Researcher: How can a helical binder cover exposed aromatic side chains while also satisfying the charged and polar groups around them? That is the problem at this site on a phosphoesterase from Eubacteriales, and the starting design is an 88-residue minibinder.

Target: MKTIFCFSDLHNAAISEWYRGVMEESDYIFFAGDGIFGVTRTLENVADKIYAVGGNSDNSLYPEELVVDVEKVRFLIVHGHRFYDKLDLVYRAKEVGADCVCFGHTHSYSDETYDGVRLINDGSFSHSVTGDVGYVYIVVEGKNIFANFVKTGDFR

Starting design: QDEEERVRELIREFLEFNASSQQSFFREVLEAYEEFEEEDGDDEEALEEFAEKVAEDFDLYMLMLLRNLEIFLRVLERKREEEEEEEQ

Computed backbone of the complex, before any changes:
């Protein structure tokens, strides 16, 4: 069994002690872009488990996608800003053999499956007009996934 | 005291994590049930597949609940250790 902390769109927001604790105890940390600089500085002590891609507001030197195998599940991590719709994400996932895409960009949480590819938008760790301020916590065992969107601060 | 307010925040965040986990499990079970009804709601093979899916989802949900508790206890312990160091 493996655990994943999946988030994006941090921008200039701080990561509180509680969420740092959750991240540090996770097996994997997926960051789907927009604020990668703050993530790598804050989480230096667990850098070896961070899988981060650049978003539209990050420096272009960061990778735009990563493929990560967790148990028997292949994840594609992208920010999402270079994709027009969900069909584009499915096509890219199939090109790299990914079972699941983790992305952000829209600041709006969703978890849907299209043509055998699971698409998880992690919302936003900083701001969301739809109230989707939070992250997605994922448990993987073999080929099985359980994903949980956790709100982090509507009333902070 | 500031310490009491910090502990209340940690408890609230822990409870919100648990509530989110429960909502996610309910959603997964409902989706599995809808798939069962859509395909072959009275077929014995379809019923067995639904039962297996629910059992797998329940196992992962229980692991997530246990993980939530472990994280909570470790964060509380780390905070207690930091405060003791500050007092020394």
């Amino acid at each position: 069994m493996k655990t994943i902390f999946c988030f994006s769109d941090l921008h200039n927001a701080a990561i509180s002690e509680w969420y740092r604790g959750v991240m540090e105890e996770s097996d994997y940390i997926f960051f789907a872009g927009d604020g990668i600089f703050g993530v790598t500085r804050t989480l230096e002590n667990v850098a070896d488990k961070i899988y981060a891609v650049g978003g539209n507001s990050d420096n272009s030197l960061y990778p735009e996608e990563l493929v990560v195998d967790v148990e028997k599940v292949r994840f594609l991590i992208v920010h999402g800003h270079r994709f027009y719709d969900k069909l584009d994400l499915v096509y890219r996932a199939k090109e790299v053999g990914a079972d699941c895409v983790c992305f952000g960009h829209t600041h709006s949480y969703s978890d849907e499956t299209y043509d055998g590819v699971r698409l998880i938008n992690d919302g936003s760790f900083s701001h969301s007009v739809t109230g989707d301020v939070g992250y997605v916590y994922i448990v993987v065992e073999g080929k099985n996934i359980f994903a949980n969107f956790v709100k982090t601060g509507d009333f902070r | 005291q500031d310490e009491e307010e910090r502990v209340r925040e940690l408890i609230r965040e822990f409870l919100e994590f648990n509530a989110s986990s429960q909502q996610s499990f309910f959603r997964e079970v409902l989706e599995a049930y809808e798939e069962f009804e859509e395909e072959d709601g009275d077929d014995e093979e379809a019923l067995e597949e639904f039962a297996e899916k629910v059992a797998e989802d329940f196992d992962l949900y229980m692991l997530m609940l246990l993980r939530n508790l472990e994280i909570f206890l470790r964060v509380l312990e780390r905070k207690r250790e930091e405060e003791e160091e500050e007092e020394q």

Modeller: Every structure and outcome here is computed, with no laboratory measurement behind it. The binder's two helices meet a target helix bearing W18 and E25, and strands bearing Y137, F146 and N148. Each variant is compared with the parent, the best design so far.

Researcher: What happens to binding with F72->R and V75->M, both in the binder's second helix?

Modeller: It is predicted to go down, so the parent stays. F72 and V75 both rest against target W18, and V75 also meets target G21. The variant cannot be placed reliably. A charge beside the tryptophan or a longer side chain in a tight space could be responsible.

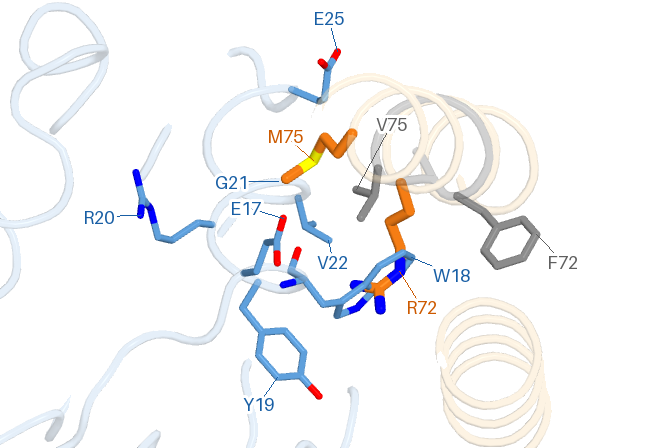
F72->R and V75->M laid onto the parent's pose near target W18 and G21, with old side chains gray, new ones orange and target residues blue. Throughout, dashed lines are the polar contacts of just the one model drawn; the text goes by what most predictions agree on, which may be fewer bonds.

Researcher: Do L10->Y and F25->W, in the first helix, bring about stronger binding?

Modeller: No, predicted binding weakens, and neither is kept. Binder L10 lies against target W18, and binder F25 against target F146. Both substitutions add bulk, but with no dependable pose I cannot say which is at fault.

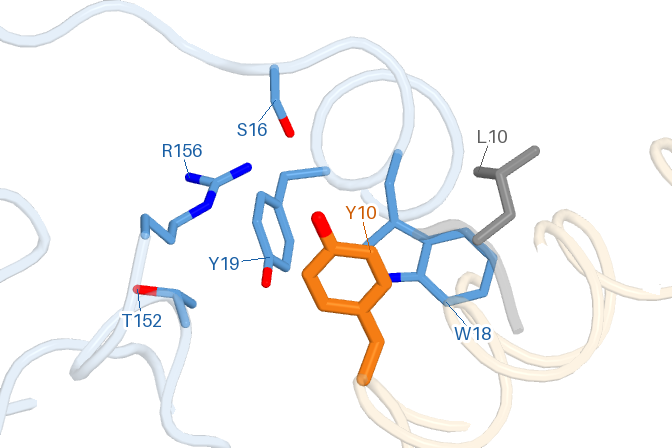
L10->Y laid onto the parent's pose near target W18 and Y19.

Researcher: Would F25->V with E82->H make a stronger or a weaker candidate?

Modeller: Weaker, the prediction suggests, so the parent stands. Histidine would remove the like-charge pairing of binder E82, in the second helix, with target E17. Valine, however, offers target F146 less surface than phenylalanine does. That loss may dominate, though the variant's placement is too uncertain to tell.

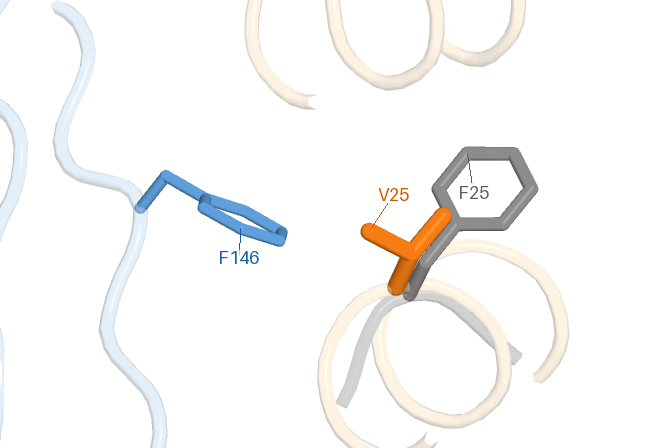
F25->V beside target F146.

Researcher: Should S20->F be considered a gain-of-binding variant?

Modeller: No, it is predicted to lose binding and is dropped. In the first helix, S20 hydrogen bonds to the backbone of target F149 and touches target V150. Phenylalanine cannot make that side-chain bond and probably crowds the strand, although no trustworthy pose emerges to show it.

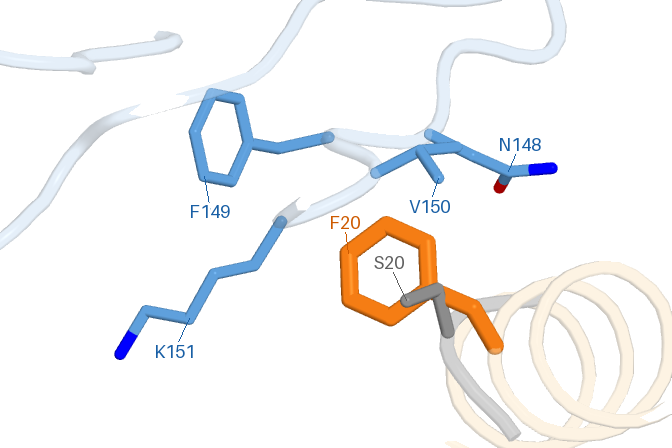
S20->F beside target F149 and V150.

Researcher: Is the E56->N variant predicted to bind more strongly?

Modeller: Yes, it is, and it becomes the parent. Old and new side chains alike, in the second helix, only graze target N144, while binder S20 loses its contact with target V150. The contacts don't explain the gain. Shedding a negative charge near an acidic part of the target may help.

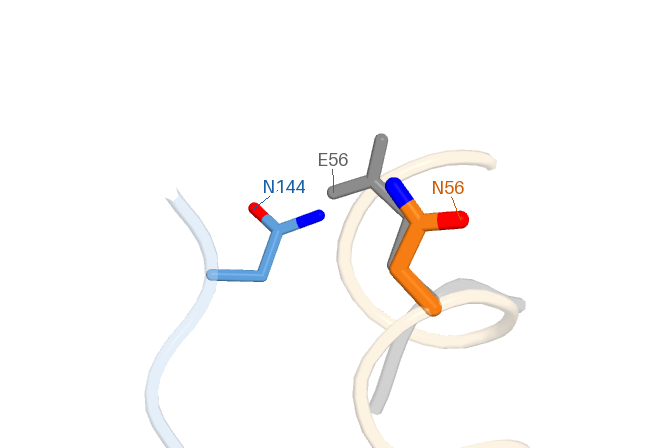
E56->N beside target N144.

Researcher: Would ordering R27->I with Y61->H give me a better binder?

Modeller: No, a far worse one by prediction, so we keep the parent. R27, in the first helix, just brushes target Y109, whereas Y61, in the second, leans on target F146. The variant finds no convincing pose. A smaller, more polar histidine may cover F146 poorly, but the isoleucine could also contribute.

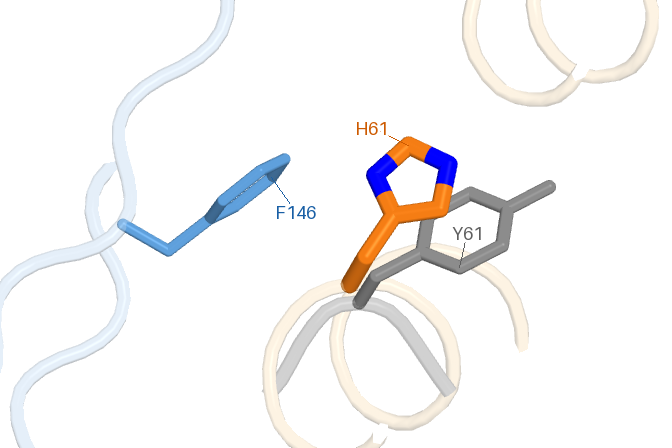
Y61->H beside target F146.

Researcher: What happens to binding with R67->K?

Modeller: It is expected to go up, making this the new parent. From the second helix, arginine hydrogen bonds to the backbone of target E25. Lysine keeps that bond and also settles against target T3 and Y137. Its slimmer tip may fit better while preserving the positive charge.

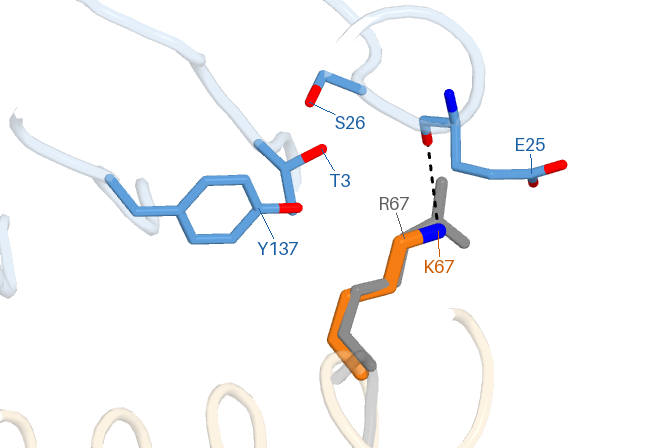
R67->K among target T3, E25 and Y137.

Researcher: Do E13->V and R74->K strengthen binding?

Modeller: No, predicted binding weakens sharply, and both are discarded. E13, in the first helix, contacts target W18 and Y19 and hydrogen bonds to the latter. R74, in the second, forms a salt bridge with target E25. Branched valine may fit badly, or lysine may bridge less well. Without a credible pose, the cause stays open.

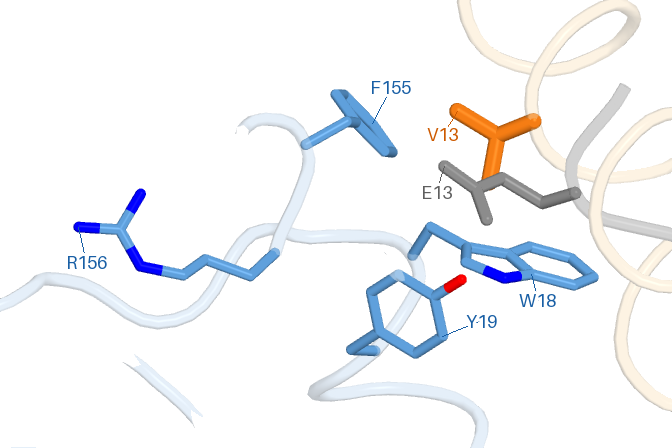
E13->V near target W18 and Y19.

Researcher: Would Y61->M with L63->K, both in the second helix, be stronger or weaker?

Modeller: Stronger, according to the prediction, and both carry forward. Methionine takes over tyrosine's contact with target F146, so a ring is not essential there. Lysine keeps leucine's contact with target M1 and adds a salt bridge to target E141. That bridge is a plausible benefit, but it is not isolated. There are apparent costs too: binder D59 now sits near the like-charged E141, binder S21 loses a hydrogen bond to target N148, and binder K67 slips off target T3 and Y137.

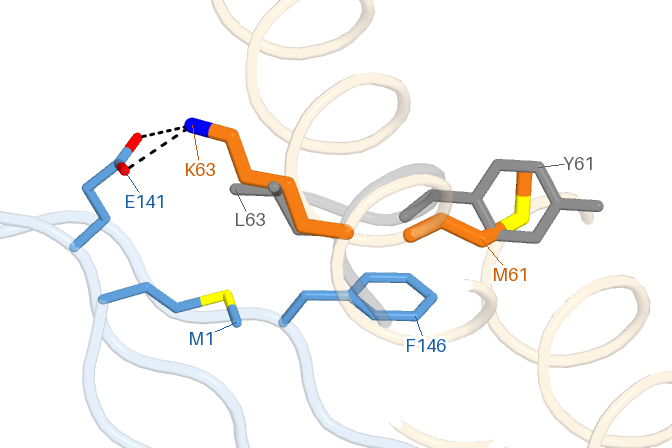
Y61->M and L63->K with target F146, M1 and E141.

Researcher: Should E28->Q with D57->L count as a gain of binding?

Modeller: Yes, it is a computed gain, and this becomes the parent. E28, in the first helix, forms a salt bridge with target R118 but lies near the acidic target D111. Glutamine hydrogen bonds to R118 and the backbone of target A147, and rests on target F146. A neutral amide seems suited to such mixed charges. In the second helix, L57 only skims target I145 and F146, as aspartate does, yet it may share the credit. Elsewhere, binder F14 gains contact with target W18 as binder V75 loses it.

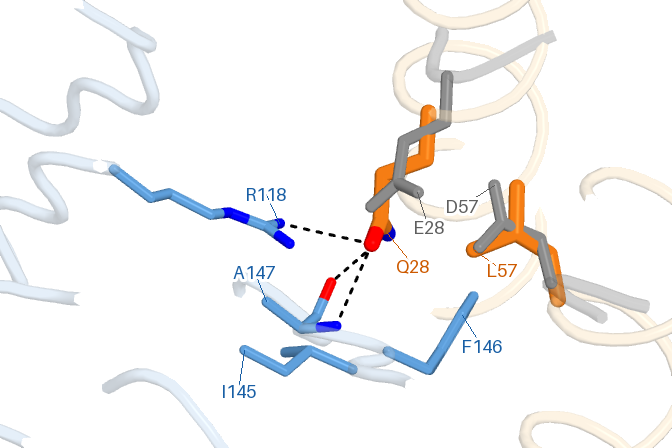
E28->Q and D57->L with target R118, I145, F146 and A147.

Researcher: Is the variant with R27->K and E39->K, both in the first helix, predicted to bind more strongly?

Modeller: No, it comes out comparable, so the parent stays. Arginine at 27 hardly reaches target D111, whereas lysine hydrogen bonds to its backbone. Position 39 has no lasting target contact either way. Binder R78 loses its salt bridge to target E24, perhaps offsetting the new bond.

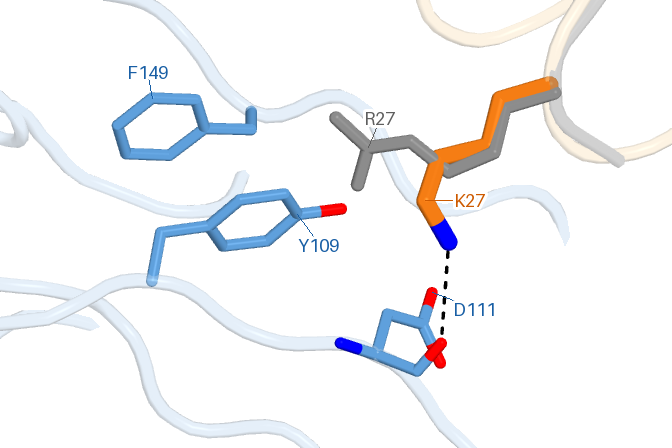
R27->K near target Y109 and D111.

Researcher: Would ordering L15->H with E16->P give me a better binder?

Modeller: No, the prediction is a much worse binder, and neither is kept. Both sit in the first helix. L15 lies against target F155, a contact histidine gives up. E16 touches target T152 and F155 and hydrogen bonds to the backbone of target G153 and D154, while proline retains only the F155 contact. Proline may also distort the helix, which would fit binder L10 and E13 losing contacts with target W18 and Y19, respectively.

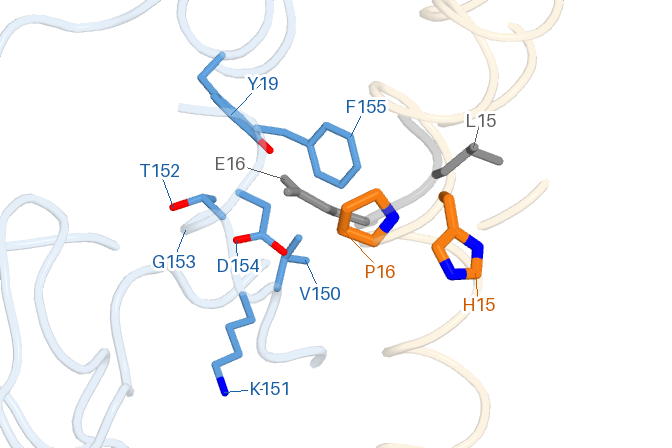
L15->H and E16->P beside the target loop from T152 to F155.

Researcher: What happens to binding with R8->E?

Modeller: It is predicted to stay put, and the parent is unchanged. Neither residue at this first-helix position holds a steady target contact, which probably explains why reversing the charge is tolerated. Binder L15 and E16 lose some contacts with the target loop, and binder S24 gains one with target F146.

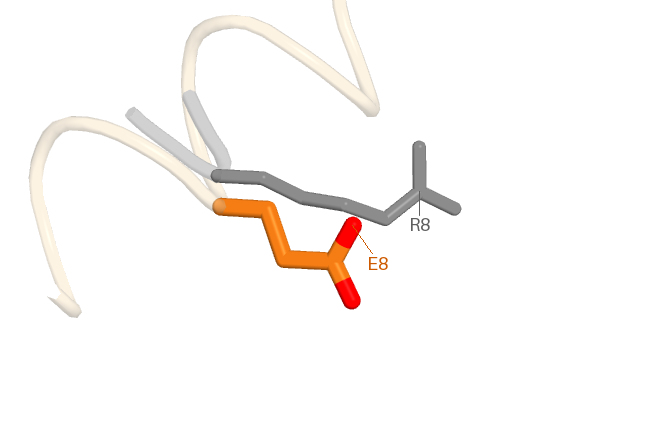
R8->E, with no target residue close enough to draw.

Researcher: Do F25->W and N68->I bring about stronger binding?

Modeller: No, computed binding matches the parent, which we retain. Tryptophan at 25 meets target F146 just as phenylalanine does. In the second helix, isoleucine keeps asparagine's contact with target W18 and adds target Y137, but binder I71 loses W18. Tryptophan can evidently fit here. That casts suspicion on L10->Y in the earlier pairing, though the parents differ.

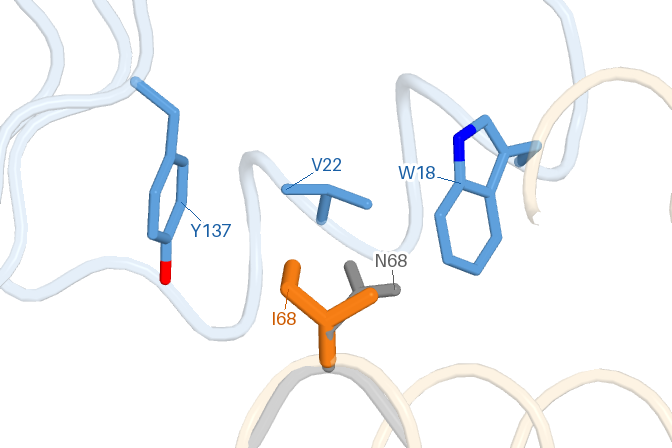
N68->I near target W18 and Y137.

Researcher: Would E13->G with A19->V, both in the first helix, be stronger or weaker?

Modeller: Stronger, as modelled, and both are kept. In this parent, E13 hydrogen bonds to target S16 and touches target W18 and Y19. Glycine instead bonds to W18 through its backbone, while binder E16 gains a hydrogen bond to Y19. Valine at 19 meets target F155, as alanine does. Losing the side chain at 13 may allow a closer approach that valine there would not, but neither substitution is tested alone.

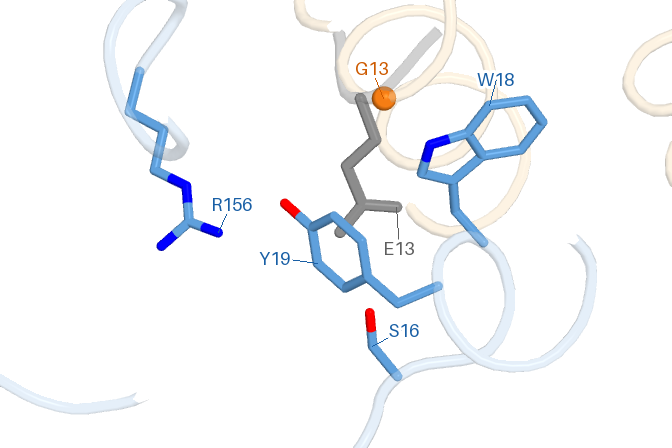
E13->G near target S16, W18 and Y19.

Researcher: Which design is best overall?

Modeller: That one, which is predicted to bind far better than the start, with a confidently modelled interface. It carries E13->G, A19->V, E28->Q, E56->N, D57->L, Y61->M, L63->K and R67->K.

Final design: QDEEERVRELIRGFLEFNVSSQQSFFRQVLEAYEEFEEEDGDDEEALEEFAEKVANLFDLMMKMLLKNLEIFLRVLERKREEEEEEEQ

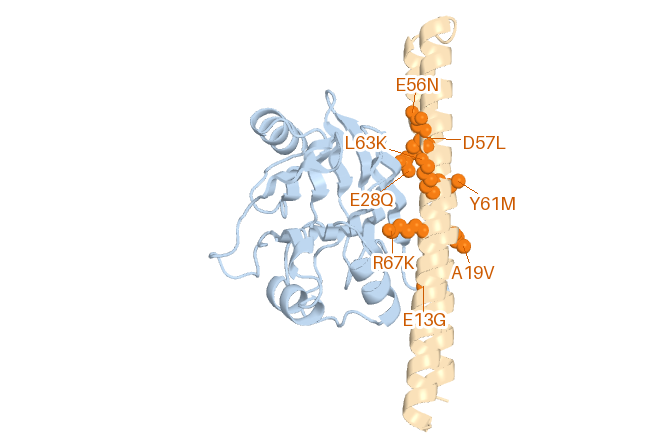
The final complex, with the target pale blue, the binder pale orange and side chains that differ from the start as orange spheres.

Researcher: So what does this target want from a binder?

Modeller: The predictions favor nonpolar cover for its aromatic residues. Binder L10, F14, I71 and F72 surround target W18. Binder F25, L60, M61 and M64 cover target F146, binder F17 and M64 meet target Y137, and binder L15 and V19 meet target F155.

Around those patches, they favor matched polar groups. Small serines at binder 20 and 24 bond to the target's strand, and binder E16 bonds to its loop. Neutral amides suit binder 28 and 56, near target R118 and N144. Binder K63, R74 and R78 pair with target E141, E25 and E24, respectively. Lysine is preferred to arginine at binder 67, and glycine works at 13.

The clearest thing to avoid is a bulky ring at binder 20. With less certainty, since they come in pairs, the predictions also disfavor proline at 16, valine at 13 or 25, tyrosine at 10, histidine at 61, and added charge or bulk at 72 and 75 beside target W18.